The target is a bacterial Fido domain-containing protein with the sequence MNYLYPDQVLYIHDQVVAVSGGSLGLRDRSILESAVFRPQSSFGGLDLYPDLFTKAAVLCHSLILNHPFVDANKRAAYETLRVFLQINGRDISAKDGDKFDMLLAVSEKKMTVDQIAAWLEAHTKPLR

The starting design is a 63-residue minibinder with the sequence VKFSDDEKYLAILIALKIMQEKEKSGSSSSSSSSGRYYPSEESSEAVRLVFKEDSDFYKRLKD

Backbone model:
């Protein structure tokens, strides 16, 4: 399992802002670190999120809801999610409308981590 | 010029790998102004071109 680090996610955010507009800025580095490291969380030596899609879901969920950035939190969460899947051999394959609906539902607190994971499993293909 | 799927993935991987070396070495992070552990402008330009393919989708995500 390959993971992203906080500076990599900040870099992704900055590139997203560069191509799509908005403001740079990190509201709180501790919030960013918490979101980025959450997929690696363990309890009593057990991996809390053993499945790839569940790990991707908590990463996306935390970035969207915890708002580590001043701007572009949904856009950064999406590209971070996509990059996380790519470094683990998968890529999102869905219509833009379906991706938008999923991200909006997450931001409106209408999707649990397990529901996001199920969506990702249904809309992800092997990278190759 | 359009990148192939393999070229897009490679550009992102190279940029992330550079930053991952920074995280592993820890003690070298104090030289951030040198750019040794930050992707080159060429690498960052390639990453931006990949992300730009989602630009119409991004318009819908803007609050």
């Amino acid at each position: 399992m390959n993971y992203l680090y906080p500076d990599q996610v900040l870099y992704i955010h900055d590139q997203v802002v560069a191509v799509s507009g908005g403001s740079l800025g990190l509201r709180d580095r501790s919030i960013l670190e918490s979101a980025v490291f959450r997929p690696q969380s363990s309890f009593g030596g057990l991996d809390l999120y053993p499945d790839l899609f569940t790990k991707a879901a908590v990463l996306c969920h935390s970035l969207i809801l915890n708002h580590p950035f001043v701007d572009a939190n949904k856009r950064a969460a999406y590209e971070t999610l996509r990059v996380f899947l790519q470094i683990n051999g998968r890529d999102i394959s869905a219509k833009d409308g379906d991706k938008f609906d999923m991200l909006l539902a997450v931001s409106e607190k209408k999707m649990t981590v397990d529901q996001i994971a199920a969506w990702l499993e249904a809309h992800t293909k092997p990278l190759r | 010029v359009k990148f192939s799927d393999d070229e897009k993935y490679l550009a992102i991987l190279i940029a992330l790998k550079i930053m991952q070396e920074k995280e592993k070495s820890g003690s070298s992070s104090s030289s951030s102004s040198s750019g040794r552990y930050y992707p080159s402008e060429e690498s960052s330009e390639a990453v931006r071109l990949v992300f730009k393919e989602d630009s119409d989708f991004y318009k819908r995500l803007k609050d």

The site is largely helical. The binder's first helix runs past target Leu4, Tyr5, Asp7, Gln8 and Tyr11 and also reaches Gln86. A long loop leads to the second helix, which crosses target Gln15, Val19, Glu79 and Arg82 and ends near Phe100 and Leu103.

All structures and binding outcomes here are computed predictions, with no experimental measurement behind them. Each mutant is compared with the reference, the best design up to that point. Mutations always refer to the binder.

## Mutant 1

Tyr9His + Met19Leu + Lys22Leu + Arg48Trp is predicted to weaken binding. In the starting design, Tyr9 rests against target Gln86 and Leu127, and Met19 against target Gln8 and Tyr11. Lys22 forms a salt bridge with target Asp7, and Arg48 hydrogen-bonds to target Gln15. The mutant cannot be placed reliably, so its contacts offer no explanation. The reference stands.

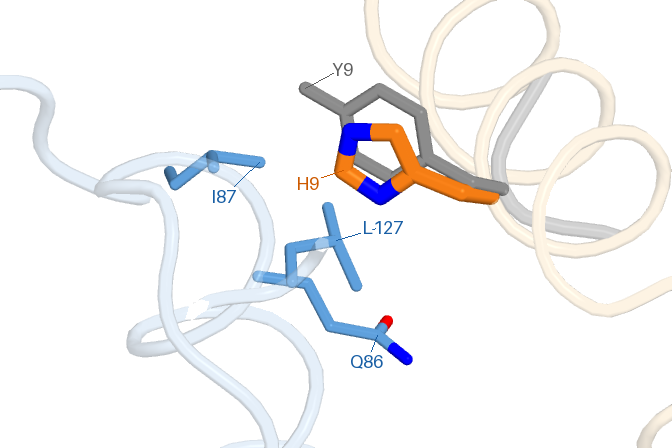
Tyr9His near target Gln86, Ile87 and Leu127, with the old side chain gray, the new one orange and target residues blue, as in all close-ups. In every panel, a dashed line is a polar contact in that particular model; some don't hold up in repeat predictions, and the text doesn't count them.

## Mutant 2

Lys24Leu + Val50Phe + Tyr58Leu outperforms the starting design in silico and becomes the reference. Val50 had no lasting contact, whereas Phe50 lies against target Arg82, Val83 and Gln86, with a backbone hydrogen bond to Arg82. Leu58 gives up the tyrosine's hydrogen bond to target Glu79 but still touches it, along with Ser20 and Arg75. Position 24 stays clear of the target. The surface covered by the new ring plausibly helps, although its effect is not isolated.

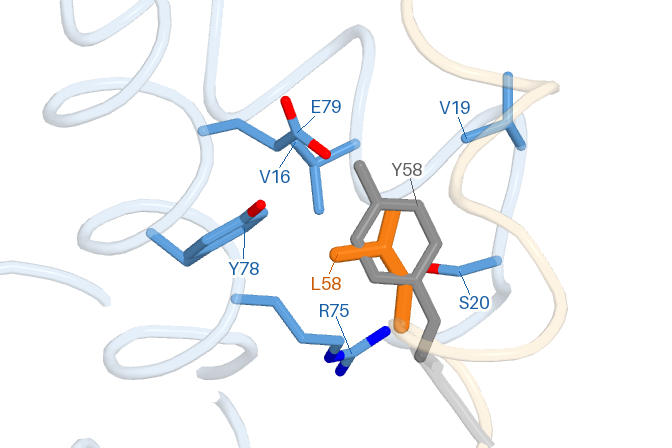
Tyr58Leu among target Val19, Ser20, Arg75 and Glu79.

## Mutant 3

Phe51Met + Arg60Phe is disfavored by the calculation and is dropped. Phe51 sits among target Ile12, Gln15, Val19, Glu79 and Val83. Methionine covers similar ground but misses Val83, and neighboring Phe50 loses its hydrogen bond. Phe60 meets target Phe100, which the arginine only grazed. A flexible chain may brace this region less well than a rigid ring.

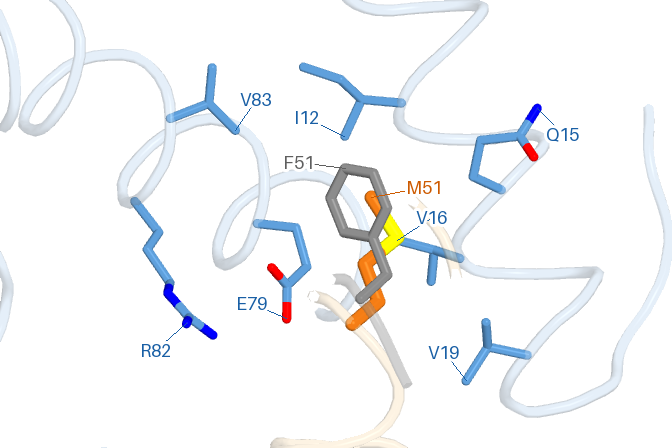
Phe51Met among target Ile12, Gln15, Val16, Val19, Glu79 and Val83.

## Mutant 4

Tyr9Trp + Lys62Ala leaves predicted binding about the same. Tryptophan still touches target Gln86 and Ile87, but loses Leu127 and the tyrosine's hydrogen bond to the Gln86 backbone. Ala62 keeps contact with target Arg75 without placing a positive charge beside it. A loss and a gain may cancel here, and the reference is unchanged.

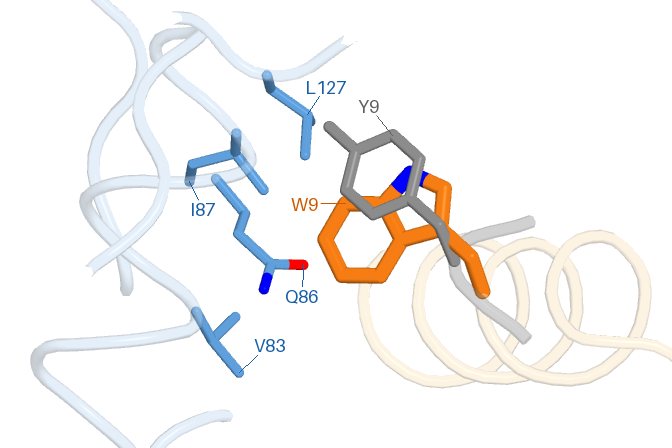
Tyr9Trp beside target Gln86, Ile87 and Leu127.

## Mutant 5

Ile12Phe + Leu16Ala is computed to be unfavorable and is not kept. Binder Ile12 lightly brushed target Val83, while Leu16 lay against target Leu4 and Gln8, with a backbone hydrogen bond to the latter. Neither replacement holds a contact, the binder shifts, and Tyr9 leaves target Gln86 and Leu127. Leucine's bulk may help seat the first helix.

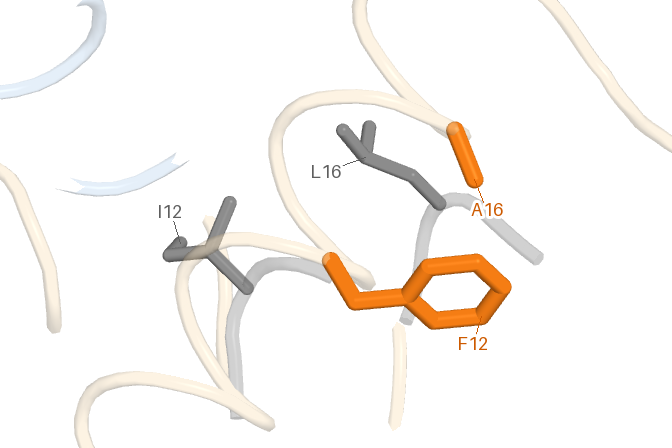
Leu16Ala and Ile12Phe, with the old binder overlaid on the new pose and no target residue near enough to draw.

## Mutant 6

Gln20Lys + Glu23Gln is predicted to strengthen binding, and both mutations are carried forward. Glu23 formed a salt bridge with target Arg29 but also sat near the like charge of target Asp7. Neutral Gln23 hydrogen-bonds to the Asp7 backbone and touches Tyr5 and Pro6. Lys20 settles against target Tyr5, which Gln20 only skimmed. Relief of repulsion and a closer fit probably outweigh the lost ion pair.

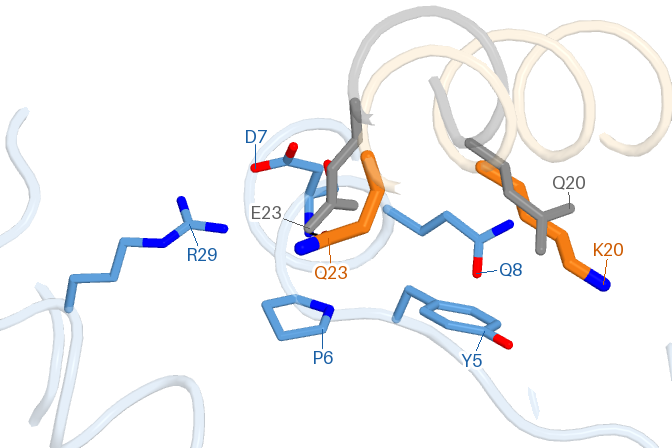
Glu23Gln and Gln20Lys near target Tyr5, Pro6, Asp7 and Arg29.

## Mutant 7

Phe51His + Ser55Asn underperforms in silico by a wide margin, and the reference stays. Histidine gains a hydrogen bond to target Glu79 and touches Val16, but gives up Ile12, Gln15, Val19 and Val83. Asn55 meets target Val19 more fully than serine did. The new hydrogen bond seems poor compensation for withdrawing a nonpolar ring from a largely nonpolar pocket.

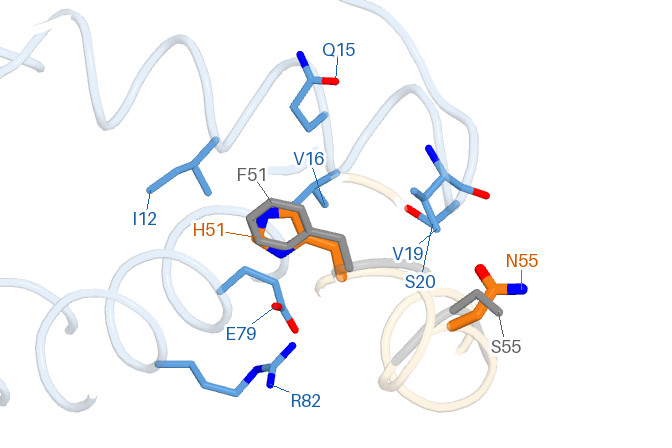
Phe51His and Ser55Asn near target Ile12, Val16, Val19 and Glu79.

## Mutant 8

Phe57Leu + Lys62Ala is favored by the calculation and becomes the reference. Leu57 retains target Tyr78, Lys99 and Phe100, releasing Asp96 and Leu103. Ala62 rests on target Arg75, where lysine made only glancing contact, and binder Glu53 gains a salt bridge to target Arg82. The smaller side chains may let the end of the helix sit more comfortably. Lys62Ala brought no net gain alongside Tyr9Trp, so its share is uncertain.

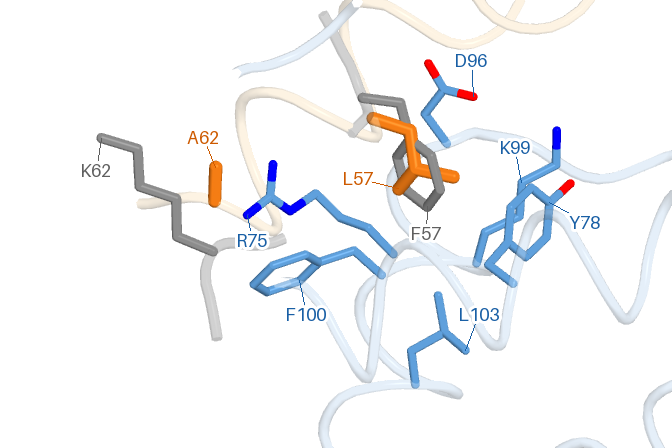
Phe57Leu and Lys62Ala near target Arg75, Tyr78, Lys99 and Phe100.

## Mutant 9

Asp5Glu + Val47Leu is predicted to destabilize the complex markedly and is discarded. Asp5 had no stable contact, but the longer glutamate brings its negative charge near target Asp91. Leu47 keeps target Tyr11 and loses the valine's contact with Gln15. Binder Ala15 also leaves target Tyr11, and Tyr9 loses its hydrogen bond. Either repulsion or crowding could have disturbed the first helix.

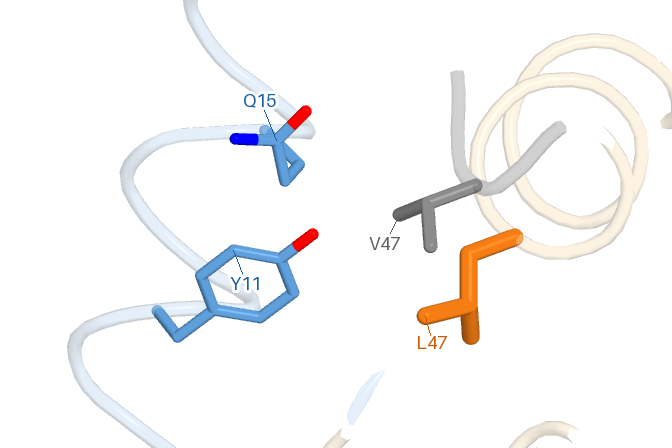
Val47Leu beside target Tyr11 and Gln15.

## Mutant 10

Lys20Gln + Phe50Tyr is computed to be unfavorable, so the reference holds. Gln20 touches target Tyr5 as lysine did. Tyr50 preserves the phenylalanine's contacts and adds a hydrogen bond to target Gln86. These contacts do not explain the decline, although a hydroxyl must shed water to enter an interface and its new bond need not repay that cost.

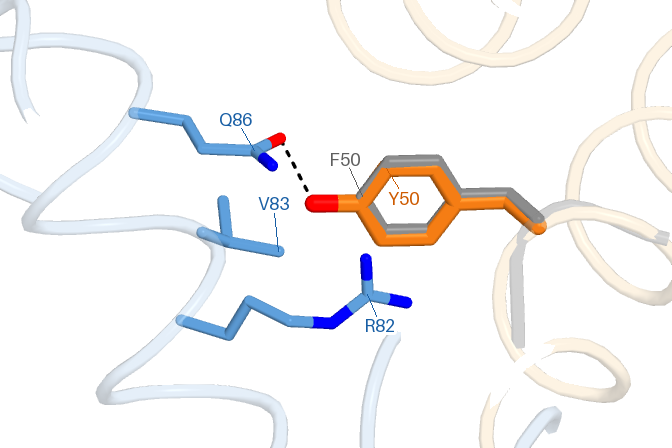
Phe50Tyr against target Arg82, Val83 and Gln86.

## Mutant 11

Phe50Tyr + Leu61Gln is strongly disfavored by the calculation and is set aside. Tyr50 makes the same contacts as in the previous mutant. Leu61 lay against target Lys74, Arg75, Phe100 and Leu103, whereas glutamine loses Arg75 and Leu103. The steeper decline points tentatively to position 61, where a polar amide is a poor match for nonpolar rings and chains.

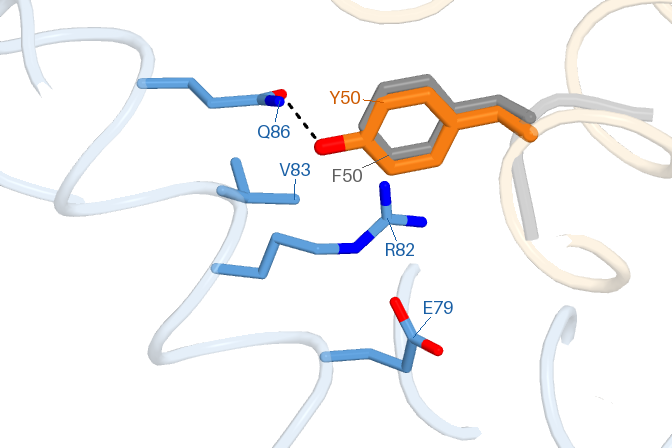
Phe50Tyr near target Glu79, Arg82, Val83 and Gln86.

## Mutant 12

With Leu24Glu + Glu53Leu, binding is predicted to weaken sharply, and neither mutation is kept. Leu24, which by now touches target Tyr5, gives way to a glutamate with no persistent partner. Leu53 cannot reproduce the salt bridge to target Arg82 and scarcely reaches that residue. Each mutation removes a chemically well-matched contact, so both may contribute.

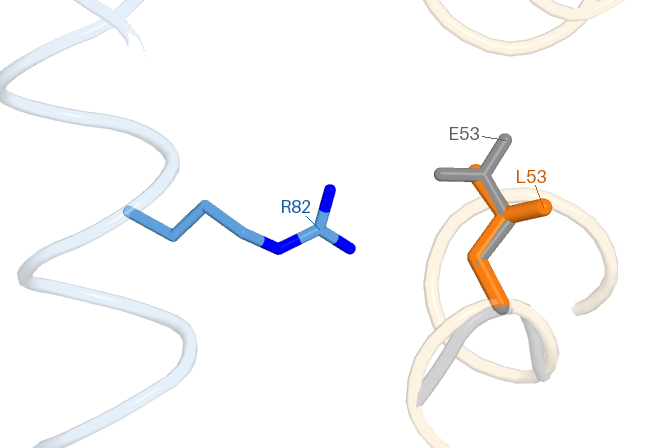
Glu53Leu beside target Arg82.

## Mutant 13

Asp6Glu + Tyr9Arg + Gly35Ser underperforms the reference in silico and is dropped. Arg9 still reaches target Leu127 but loses both the contact with Gln86 and the hydrogen bond to its backbone. Position 6 loses a faint contact with target Arg128, and position 35 remains unengaged. The clearest change is at position 9, where an aromatic ring probably fits better.

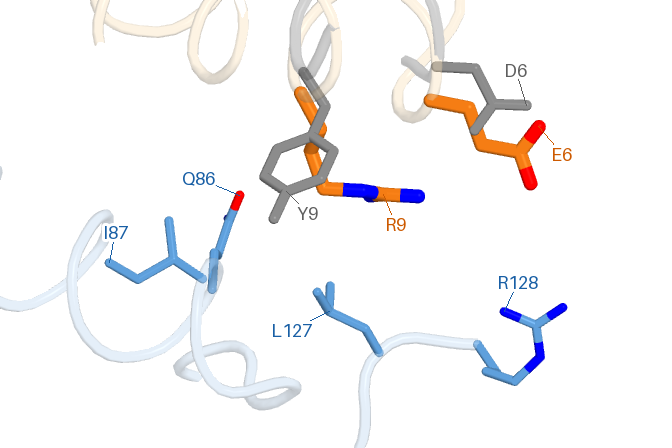
Tyr9Arg and Asp6Glu near target Gln86, Leu127 and Arg128.

## Mutant 14

Leu16Ser + Met19Tyr + Leu58Glu + Arg60Leu is computed to be highly unfavorable, and the reference remains. No dependable binding arrangement emerges, so only the old contacts are known. Leu16 and Met19 flanked target Gln8, Arg60 touched target Phe100, and Leu58 lay among target Val16, Ser20, Arg75 and Glu79. Shrinking Leu16 and introducing an acid near Glu79 are plausible but unproven causes.

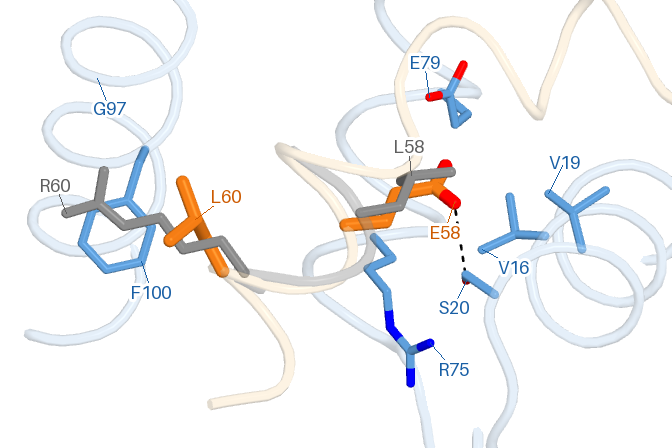
Leu58Glu and Arg60Leu near target Val16, Arg75, Glu79 and Phe100.

## Mutant 15

Ser44Asn + Lys59Arg is predicted to stabilize the complex and takes over as the reference. Ser44 had no consistent contact in the outgoing reference, whereas Asn44 hydrogen-bonds to target Tyr11. Binder Arg48 also gains a hydrogen bond to target Gln15, while position 59 stays unengaged. Asparagine's longer reach may help, but serine made the same bond in several discarded mutants, so that bond alone does not ensure a gain.

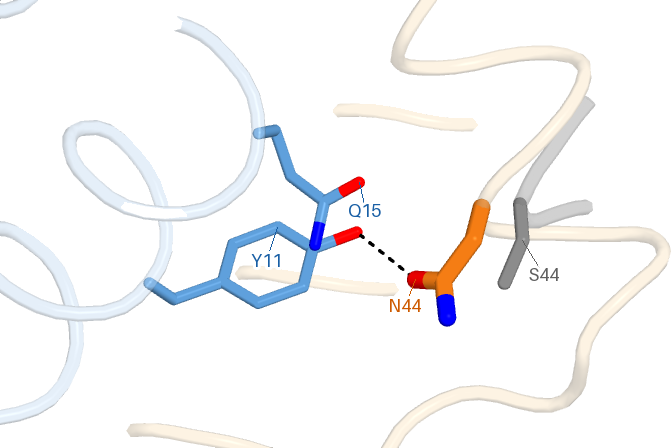
Ser44Asn beside target Tyr11 and Gln15.

## Mutant 16

The calculation favors Ile14Glu + Ser28Met + Ser30Thr + Asp56Glu, which becomes the reference. In the previously unengaged stretch of loop, Thr30 meets target Leu26 and Met28 brushes target Arg29 and Glu33. Binder Ser29 gains a backbone hydrogen bond to target Arg29, and Ser32 touches target Leu10. Glu56 eases the close approach of like charges at target Asp96, while position 14 makes no contact. Loop engagement and reduced repulsion could both contribute.

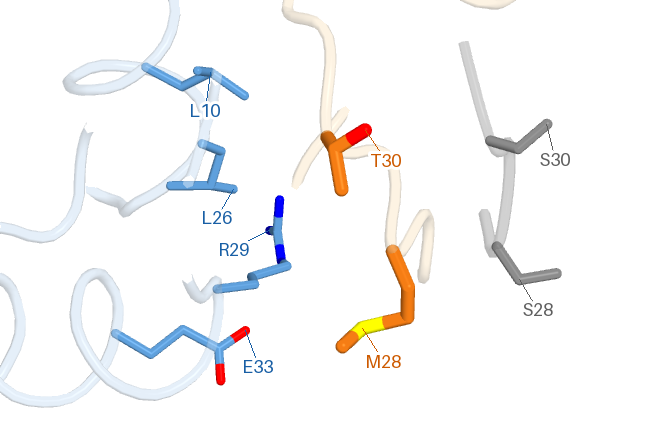
Ser30Thr and Ser28Met near target Leu10, Leu26, Arg29 and Glu33, with the old binder overlaid on the new pose.

## Mutant 17

Phe50Thr + Phe51Tyr is predicted to weaken binding greatly and is not retained. Threonine loses target Gln86 and the backbone hydrogen bond to Arg82, which it now only grazes. Tyr51 remains in the pocket, trading target Val83 for Val19. Removing the ring at position 50 and adding a hydroxyl in nonpolar surroundings may both be costly.

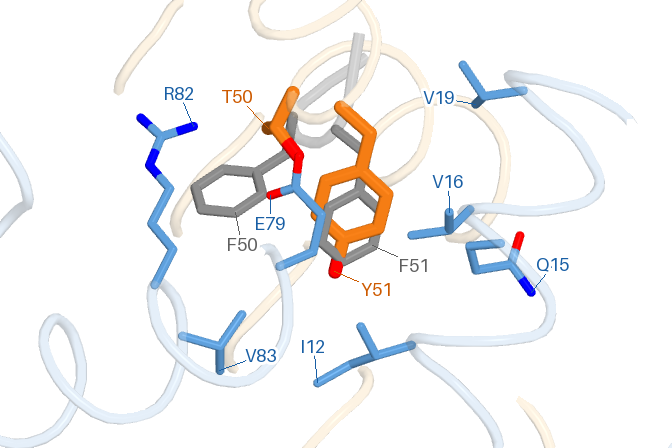
Phe51Tyr and Phe50Thr near target Ile12, Val16, Glu79, Arg82 and Val83.

## Mutant 18

In silico, Ser29Thr + Leu57Phe substantially underperforms the reference, which stays in place. Thr29 loses the backbone hydrogen bond to target Arg29. Phe57 regains target Asp96 and Leu103, yet binder Met19 and Lys22 both leave target Asp7. Together with Mutant 8, this suggests that leucine suits position 57 better despite covering less surface, though neither comparison isolates it.

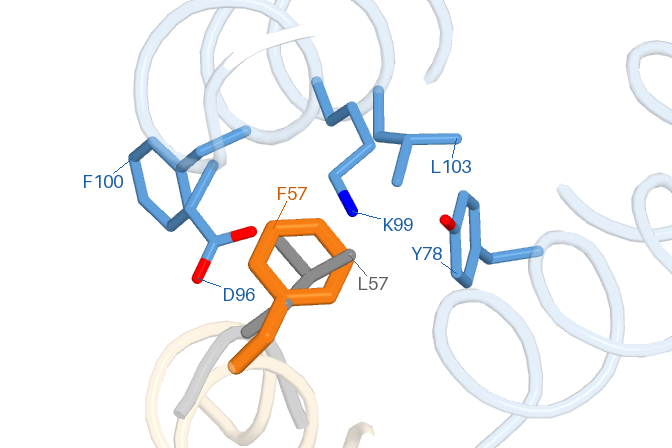
Leu57Phe among target Tyr78, Asp96, Lys99, Phe100 and Leu103.

## Mutant 19

Tyr9Arg + Leu16Met is predicted to destabilize the complex and is discarded. Arginine again keeps target Leu127 and loses Gln86. Met16 retains target Gln8 but exchanges Leu4 for Tyr11, Ile12 and Val83, while binder Gln23 and Ser29 lose backbone hydrogen bonds. Tyr9Arg is a reasonable suspect, since both mutants carrying it decline, but methionine may also alter how the helix sits.

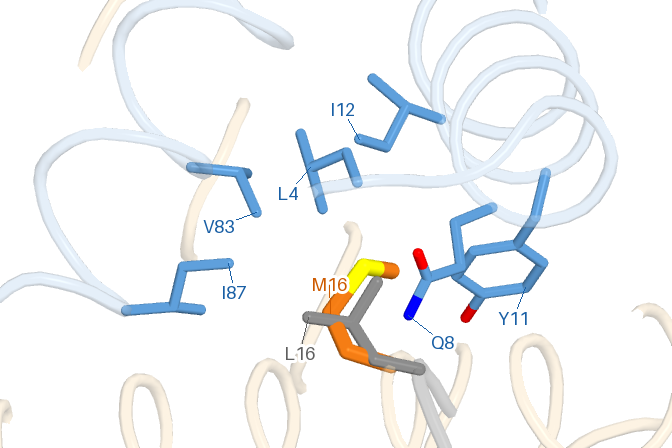
Leu16Met among target Leu4, Gln8, Tyr11, Ile12 and Val83.

## What the target wants

The best design is Mutant 16, which accumulates the mutations of Mutants 2, 6, 8 and 15 along with its own. It far outperforms the starting design in silico, and its interface is modelled with confidence. Its sequence is VKFSDDEKYLAILEALKIMKEKQLSGSMSTSSSSGRYYPSEESNEAVRLFFKEDSELLRRLAD

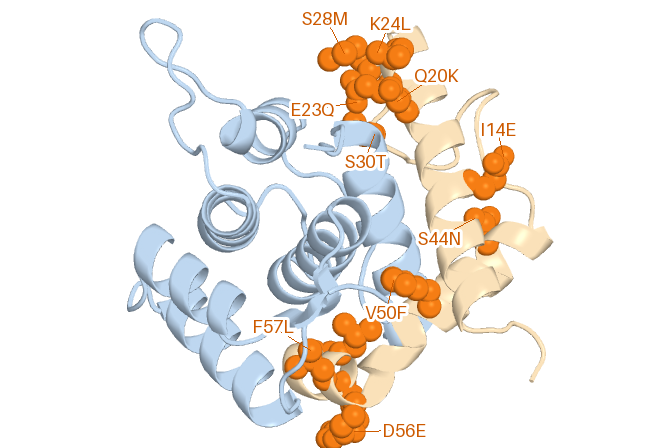
The final complex, with the target pale blue, the binder pale orange and side chains that differ from the start shown as orange spheres.

Because mutations came in groups, the preferences at single positions are inferences. On the second helix, the predictions favor a nonpolar core: Phe50 against target Arg82 and Gln86, Phe51 in the pocket of target Ile12, Val16 and Val83, and leucines at 57, 58 and 61 along target Arg75, Tyr78 and Phe100. Polar partners complete this face, with Glu53 pairing with target Arg82, Asn44 bonding to target Tyr11 and Arg48 to target Gln15. Compact side chains appear to suit Val47 and Ala62.

On the first helix, the predictions favor an aromatic residue such as Tyr9 by target Gln86, Leu16 against target Leu4 and Gln8, and Lys20 and neutral Gln23 around target Tyr5 and Asp7. The loop can extend the interface through Ser29 and Thr30, near target Arg29 and Leu26.

The calculations argue against acids close to target Asp7, Asp91 or Asp96, against small side chains at binder positions 16 and 50, and against arginine at position 9. They also disfavor adding polar groups at binder positions 50, 51 and 61, even when a new hydrogen bond results.